Designing a minibinder against dihydrofolate reductase

Target, dihydrofolate reductase from Bacillota: MKNLYMIVAMTEKTRAIGKNNDMLYHLPEDLKYFKQTTQGHTIVIGYNTYMSFPKRPLPNRKNIVLTRKNRVIEGVEILHSIEEVLDYAKVHSEEQIFICGGDTIYEQFMPYVSKLYLTVIEEETPVEAEAFFPEVDTDVWKKTEENPSKEWNGTTPNYTFTVWEKR

Starting binder: QYFFSQMISINFSFLSFMKEKVKESDVDKDKAKELIEEAEKYLSEGNLENFYKVLDKIKEVFEGKPLSEYVKVFEEKLGELL

Modelled complex:
Amino acid sequence: MKNLYMIVAMTEKTRAIGKNNDMLYHLPEDLKYFKQTTQGHTIVIGYNTYMSFPKRPLPNRKNIVLTRKNRVIEGVEILHSIEEVLDYAKVHSEEQIFICGGDTIYEQFMPYVSKLYLTVIEEETPVEAEAFFPEVDTDVWKKTEENPSKEWNGTTPNYTFTVWEKR
Amino acid sequence: QYFFSQMISINFSFLSFMKEKVKESDVDKDKAKELIEEAEKYLSEGNLENFYKVLDKIKEVFEGKPLSEYVKVFEEKLGELL
Repeated sequence: MKNLYMIVAMTEKTRAIGKNNDMLYHLPEDLKYFKQTTQGHTIVIGYNTYMSFPKRPLPNRKNIVLTRKNRVIEGVEILHSIEEVLDYAKVHSEEQIFICGGDTIYEQFMPYVSKLYLTVIEEETPVEAEAFFPEVDTDVWKKTEENPSKEWNGTTPNYTFTVWEKR
Repeated sequence: QYFFSQMISINFSFLSFMKEKVKESDVDKDKAKELIEEAEKYLSEGNLENFYKVLDKIKEVFEGKPLSEYVKVFEEKLGELL
């Protein structure tokens, strides 16, 4: 779908995106990039990820929460399945829609998205993780943008903002 | 993005800051310690929803005191990043 995208930060070697109750990396420039990239558009977030934000809904973006439960959240559209998100994307073809996770959501949406916003974290030794981004098949996907982070302080790993599109 | 893990880490750093401020403060240290320990328990469990509710309790219990202001400033700064 032309208006359906994914956005995530992951480690280069293992595609690690998280571990329960543990930090992978603190990337303040990635939070700014997320805001700048998604601002003015639509975001789709799993319930647990949405509830992890200290302020909700995220400002200046349409917030859609994906949950299987019957929930009502003021100021937020609730969708209950991947099919409902796909239907939303078809009806709102003028919107840019960013899938922001959780863990299992990325694998499920991979067949349908047309663009990947991947922040790639360089690391010498892989961190221990429990959640991973799906494999990015380079026969299917090509990198169209690559912008190294401006923040280099010797205490955080290098990371690069990449954009991928289907060949 | 791995927002969940990033929120966990940021909030652990904030709790470390708060623990140090309790040592330096003229507040009811027993009550402050109790609330910070409750917050840390929820954070360790990955229960950010209830963690934020405990931060709300800190703001209410210590209204007009530095501990409440620290929470307000932290939440404002974190909200500006998102």

Structures and outcomes here are computed rather than measured, with each effect judged by comparing predicted interfaces.

1. What happens on mutating binder Leu48, which rests against target Ser52, to Met? The mutant outperforms the starting design in silico and becomes the baseline. Met48 touches the same serine, so the contacts leave the gain unexplained, though a flexible, unbranched chain may fit more easily.

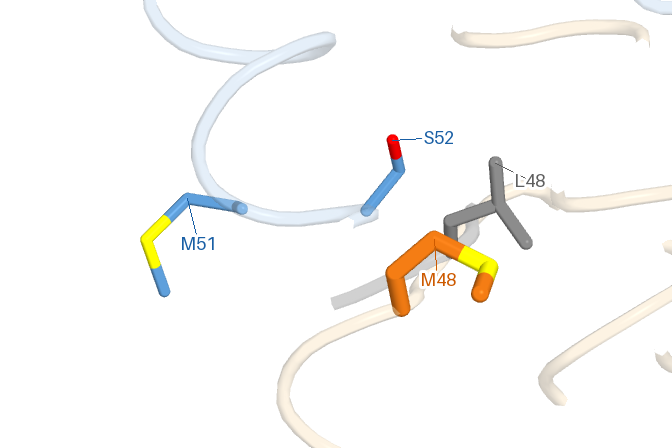
Leu48 to Met near target Met51 and Ser52, with the old side chain gray, the new one orange and target residues blue. Here and below, any dashes link polar atoms that lie close in one sampled model; the description keeps to bonds found in a majority of the models.

2. Binder Gln1 only grazes target residues such as Ile17, Thr49 and Asp103. Does Gln1 to Tyr help? By the model, this mutant is less likely to bind, so Gln1 stays. The ring lies against target Asp103, while binder Gln6 loses target Met23 and binder Leu81 loses target Lys32. Fitting the ring here may disturb the neighboring interface.

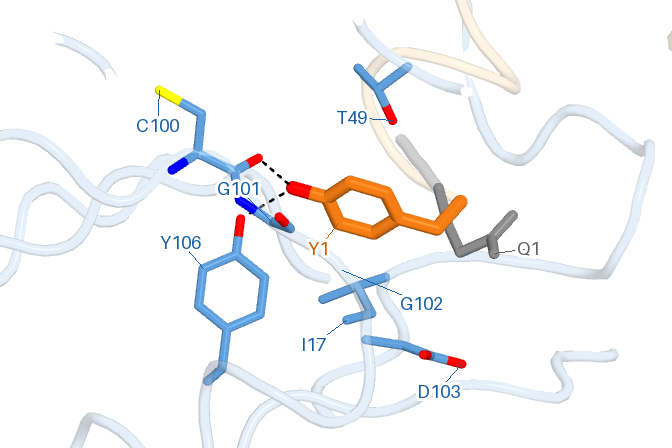
Gln1 to Tyr, with target Ile17, Thr49 and Asp103.

3. Binder Tyr2 touches target Ala9 and Leu27 and hydrogen-bonds to Asp30. How does Tyr2 to Ser fare? It outperforms the baseline in silico and is kept. Ser2 makes a backbone-to-backbone hydrogen bond with target Ile17, binder Gln1 makes one with target Ala9, and binder Gln6 takes over bonding to target Asp30. Removing the ring probably lets the binder's tip settle differently.

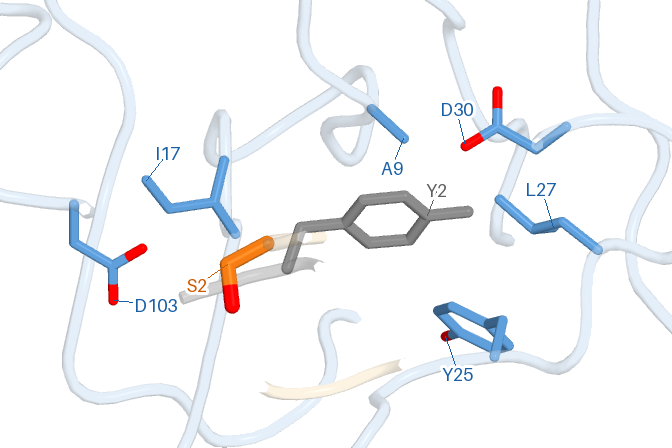
Tyr2 to Ser, with target Ala9, Ile17 and Asp30.

4. Binder Gln1 now hydrogen-bonds to the target backbone at Ala9, Leu24 and Tyr25. What does Gln1 to Tyr do in this setting? The model makes binding more likely, and the mutant becomes the baseline. Tyr1 keeps the Ala9 bond, nestles among target Leu24, Tyr25, Leu27 and Ile121, and hydrogen-bonds to Glu123. Only Ser2 distinguishes this design from mutant 2, suggesting that a small neighbor lets the ring reach this largely hydrophobic pocket.

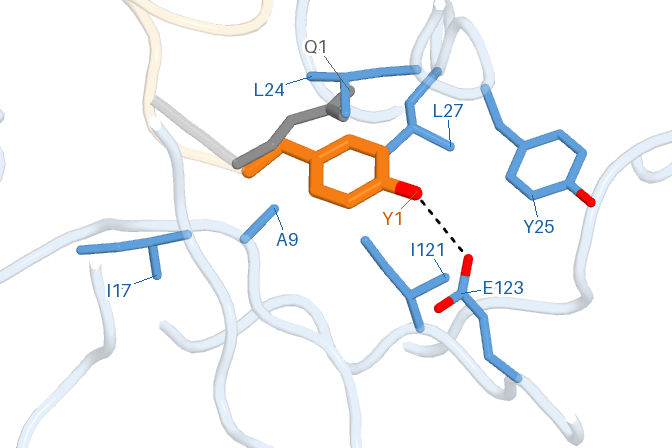
Gln1 to Tyr, with target Leu24, Tyr25, Leu27, Ile121 and Glu123.

5. Binder Gln6 hydrogen-bonds to target Asp30. What follows from Gln6 to Tyr? The mutant underperforms badly in silico and is dropped. Tyr6 touches target Met23, His26 and Leu31 but lacks the Asp30 bond, and binder Phe3 loses target Ile7 and Cys100. The added packing apparently cannot repay these losses.

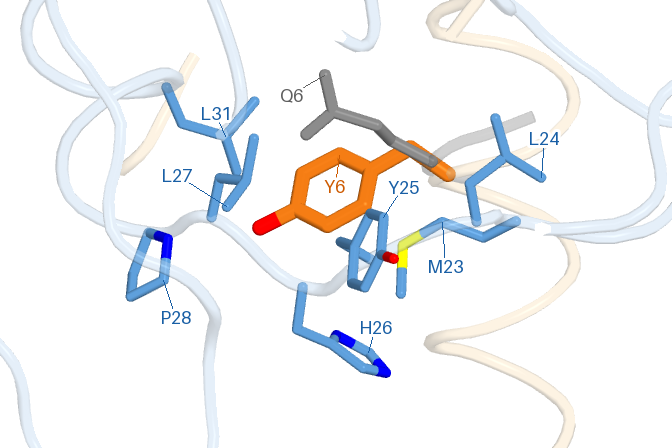
Gln6 to Tyr, with target Met23, His26 and Leu31.

6. What about binder Gln6 to Asn, shortening the amide side chain that bonds to target Asp30? Binding is far less likely by the model, and Gln6 stays. Asn6 merely brushes the target and makes no Asp30 bond. Together with the tyrosine result, this suggests that the position needs both glutamine's polar group and its reach.

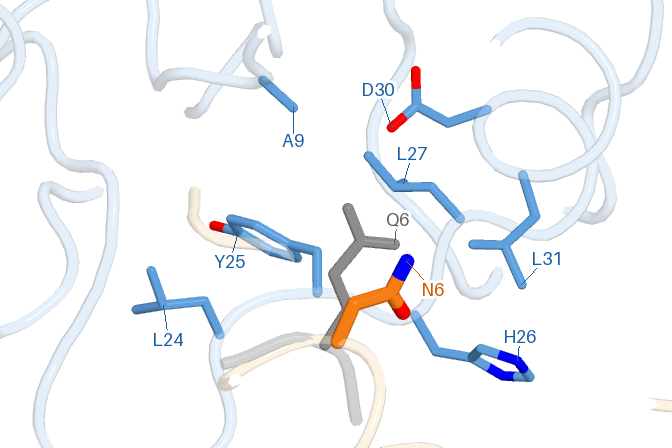
Gln6 to Asn, with target Leu27, Asp30 and Leu31.

7. Binder Tyr1 occupies the pocket lined by target Leu24, Tyr25, Leu27 and Ile121. How does Tyr1 to Ser compare? It underperforms in silico and is set aside. Ser1 hydrogen-bonds to target Thr49 and Asp103 instead, while binder Ser2 shifts to target Ala9. The ring seems to hold the tip in place.

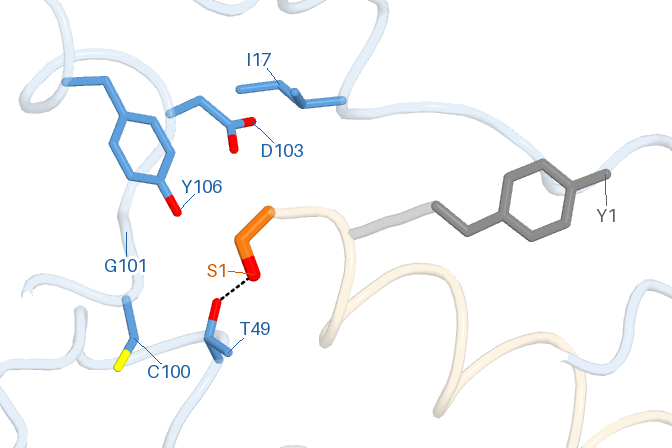
Tyr1 to Ser, with the old binder laid onto the new pose near target Thr49 and Asp103.

8. Binder Leu82 lies against target Phe34 and Phe53, with its backbone bonded to Arg61. What does Leu82 to Gln do? The mutant is far less likely to bind, by the model, so Leu82 remains. Gln82 retains target Phe53 and Arg61 but trades Phe34 for Pro54 and Lys55. Despite a new hydrogen bond to the Lys55 backbone, a polar amide probably suits this aromatic patch poorly.

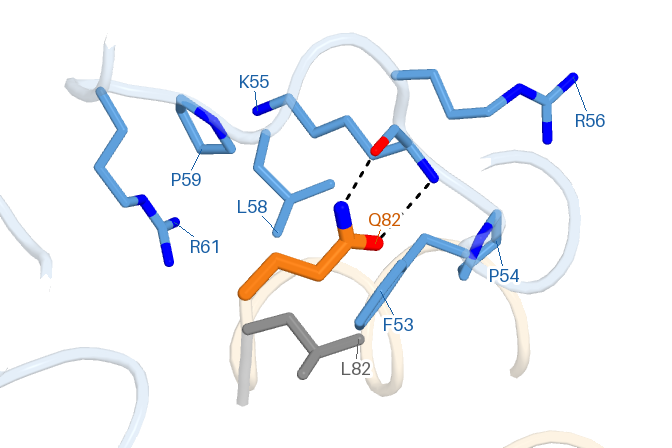
Leu82 to Gln, with target Phe53, Pro54, Lys55 and Arg61.

9. Binder Tyr1 reaches target Glu123 from its pocket. Is Tyr1 to Trp an improvement? In silico it underperforms, leaving the baseline unchanged. Trp1 keeps the backbone bond to target Ala9 and spreads toward Thr11, Ala16 and Val127, but gives up Tyr25, Leu27 and Glu123. The larger ring may be unable to sit as tyrosine does.

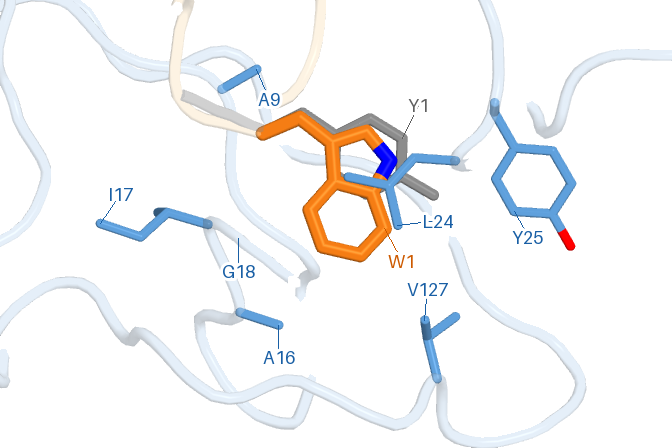
Tyr1 to Trp, with target Ala9, Ala16, Leu24 and Val127.

10. And binder Tyr1 to Phe, removing the hydroxyl available to target Glu123? The two designs perform about equally in silico, and Tyr1 is retained. Phe1 loses that hydrogen bond but preserves the contacts with target Ala9, Leu24, Tyr25, Leu27 and Ile121, adding Thr11 and Ile17. The ring's fit appears to matter more than the hydroxyl.

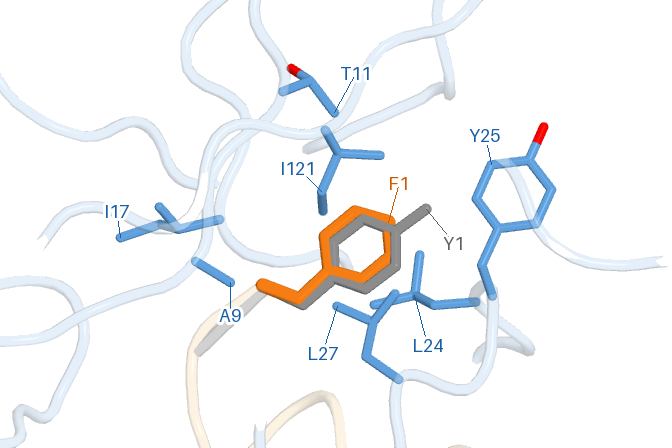
Tyr1 to Phe, with target Leu24, Tyr25, Leu27 and Ile121.

11. Binder Met7 sits against target Leu31, Ser52 and Phe53. What is the effect of Met7 to Gln? The model makes binding far less likely, and the mutation is discarded. No reliable arrangement of the complex emerges, so new contacts cannot be described. Glutamine is similar in length, but burying its amide against hydrophobic residues is plausibly costly.

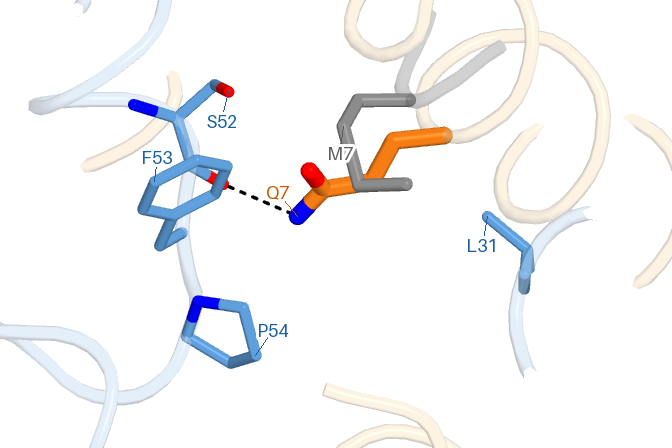
Met7 to Gln, with target Leu31, Ser52 and Phe53.

12. Binder Ile8, in the first helix, only skims target Asn21. Does Ile8 to Thr matter? The mutant underperforms by a wide margin in silico, so Ile8 stays. Thr8 also hardly meets the target, so its own contacts do not explain the drop. Neighboring Ser9 loses its hydrogen bonds to target Leu24 and His26, hinting that isoleucine helps position the helix.

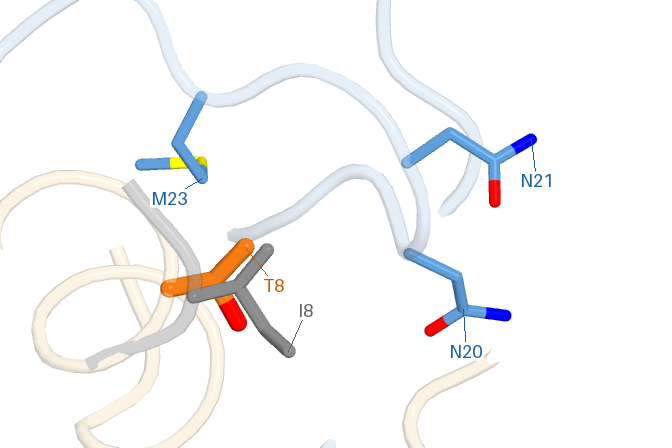
Ile8 to Thr, with target Asn20, Asn21 and Met23.

13. Binder Ser13 hydrogen-bonds to target His26. How does Ser13 to Thr turn out? By the model it is about as likely to bind, and the baseline stands. Thr13 keeps the bond and also leans on the histidine. The shared hydroxyl probably does the work, with the extra methyl tolerated.

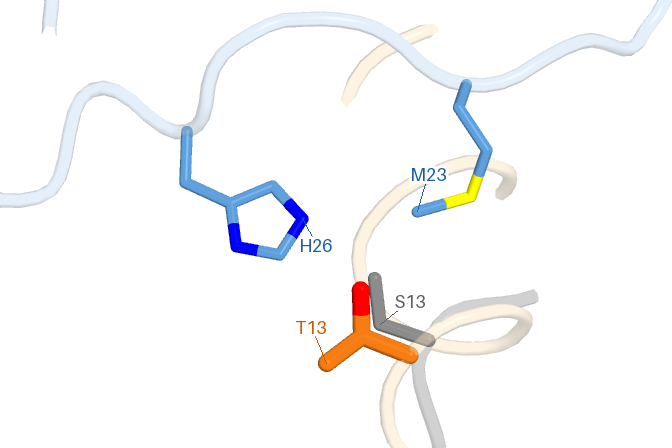
Ser13 to Thr, with target Met23 and His26.

14. Binder Ser2 hydrogen-bonds to target Ile17 and Asp103. What comes of Ser2 to Arg? It underperforms sharply in silico and is not kept. Arg2 touches target Ala9 without those bonds, and binder Tyr1 loses its backbone bond to that alanine. The long side chain likely crowds the tip, consistent with the earlier gain from removing tyrosine here.

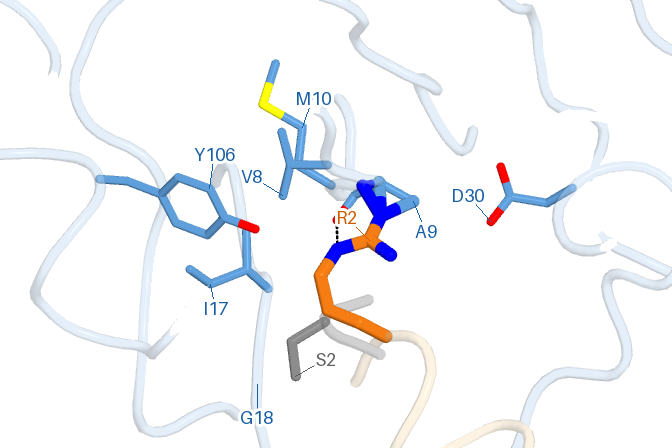
Ser2 to Arg, with target Ala9, Ile17 and Asp30.

15. Binder Phe3 is surrounded by target Ile7, Leu31, Phe34, Phe53 and Cys100. How does Phe3 to Trp do? Binding is less likely by the model, so Phe3 remains. Trp3 loses target Ile7 and Cys100 and meets Asp30, while binder Met7 loses target Leu31. The bulkier ring seems to fit this hydrophobic pocket less well.

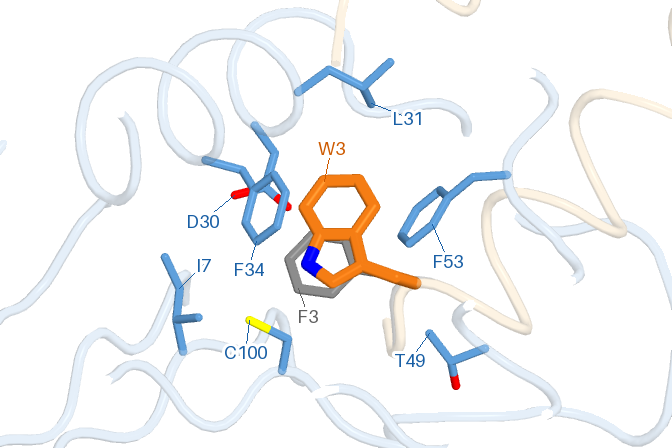
Phe3 to Trp, with target Ile7, Leu31, Phe34, Phe53 and Cys100.

16. Binder Glu75 has only glancing contact with target Pro54 and Lys55. Does Glu75 to Gln make a difference? Performance in silico is essentially unchanged, and Glu75 stays. Gln75 still just brushes target Pro54, suggesting that the charge contributes little at this edge.

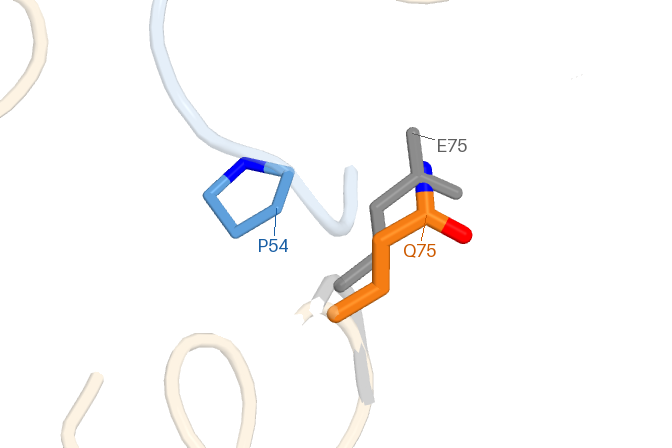
Glu75 to Gln, with target Pro54.

17. Binder Tyr52 covers target Ser52, Phe53 and Pro54 and hydrogen-bonds to that serine's backbone. What happens with Tyr52 to Ile? The mutant is much less likely to bind, by the model, and is dropped. Ile52 only grazes target Met51 and Arg56. Isoleucine is hydrophobic but lacks the ring's reach and the hydroxyl, and either loss could be responsible.

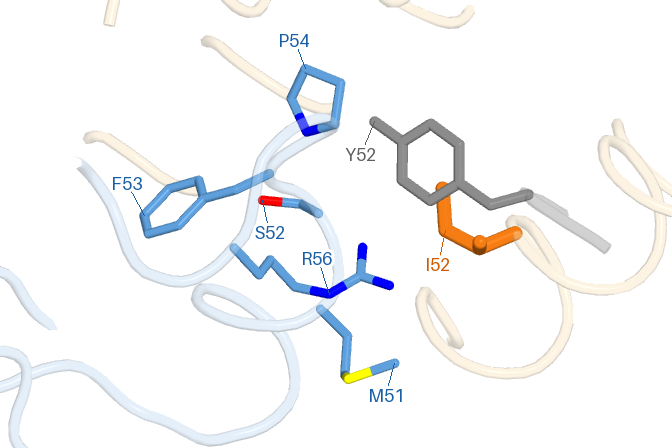
Tyr52 to Ile, with target Ser52, Phe53 and Pro54.

18. Binder Leu78 rests on target Pro54. Where does Leu78 to Asp lead? It greatly underperforms in silico, and Leu78 is retained. The predicted complex is too uncertain to read contacts from. A charge against the nonpolar proline ring is probably unfavorable, and aspartate may also weaken the binder's helix.

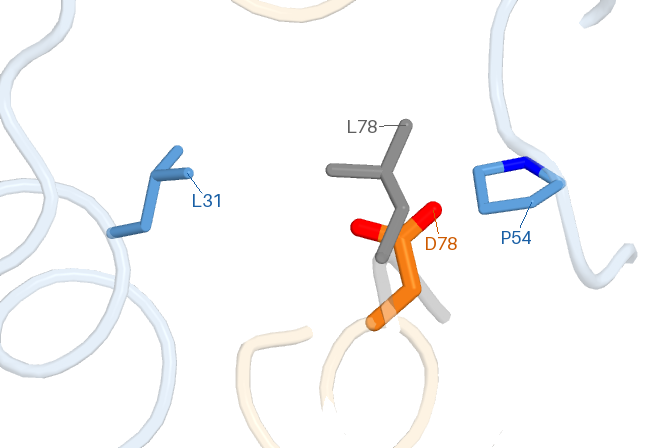
Leu78 to Asp, with target Leu31 and Pro54.

The best design is mutant 4, which combines Leu48 to Met, Tyr2 to Ser and Gln1 to Tyr. It far outperforms the start in silico, and its interface is predicted with confidence.

Final binder: YSFFSQMISINFSFLSFMKEKVKESDVDKDKAKELIEEAEKYLSEGNMENFYKVLDKIKEVFEGKPLSEYVKVFEEKLGELL

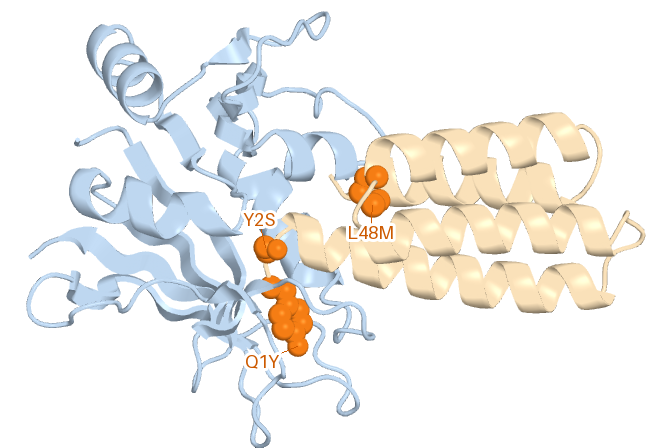
The final complex, with the target pale blue, the binder pale orange and side chains that differ from the start as orange spheres.

At the binder's tip, the predictions favor Tyr or Phe at position 1 for the pocket around target Leu24 and Ile121, a small Ser2 bonding to target Ile17 and Asp103, and Phe3 in the hydrophobic pocket by target Ile7 and Phe34. Along the first helix, they favor Gln6 reaching target Asp30, nonpolar Met7 against target Leu31 and Phe53, and Ile8 despite its scant contact. Either Ser or Thr at position 13 suits target His26. Around target Phe53 and Pro54, they favor the binder's aromatic Tyr52 and nonpolar Leu78 and Leu82, with Met48 nearby.

The predictions disfavor bulk at binder position 2, Trp at 1 or 3, losing the ring at 1 or 52, replacements at 6 that give up the bond to target Asp30, and polar substitutes at 7, 8, 78 or 82.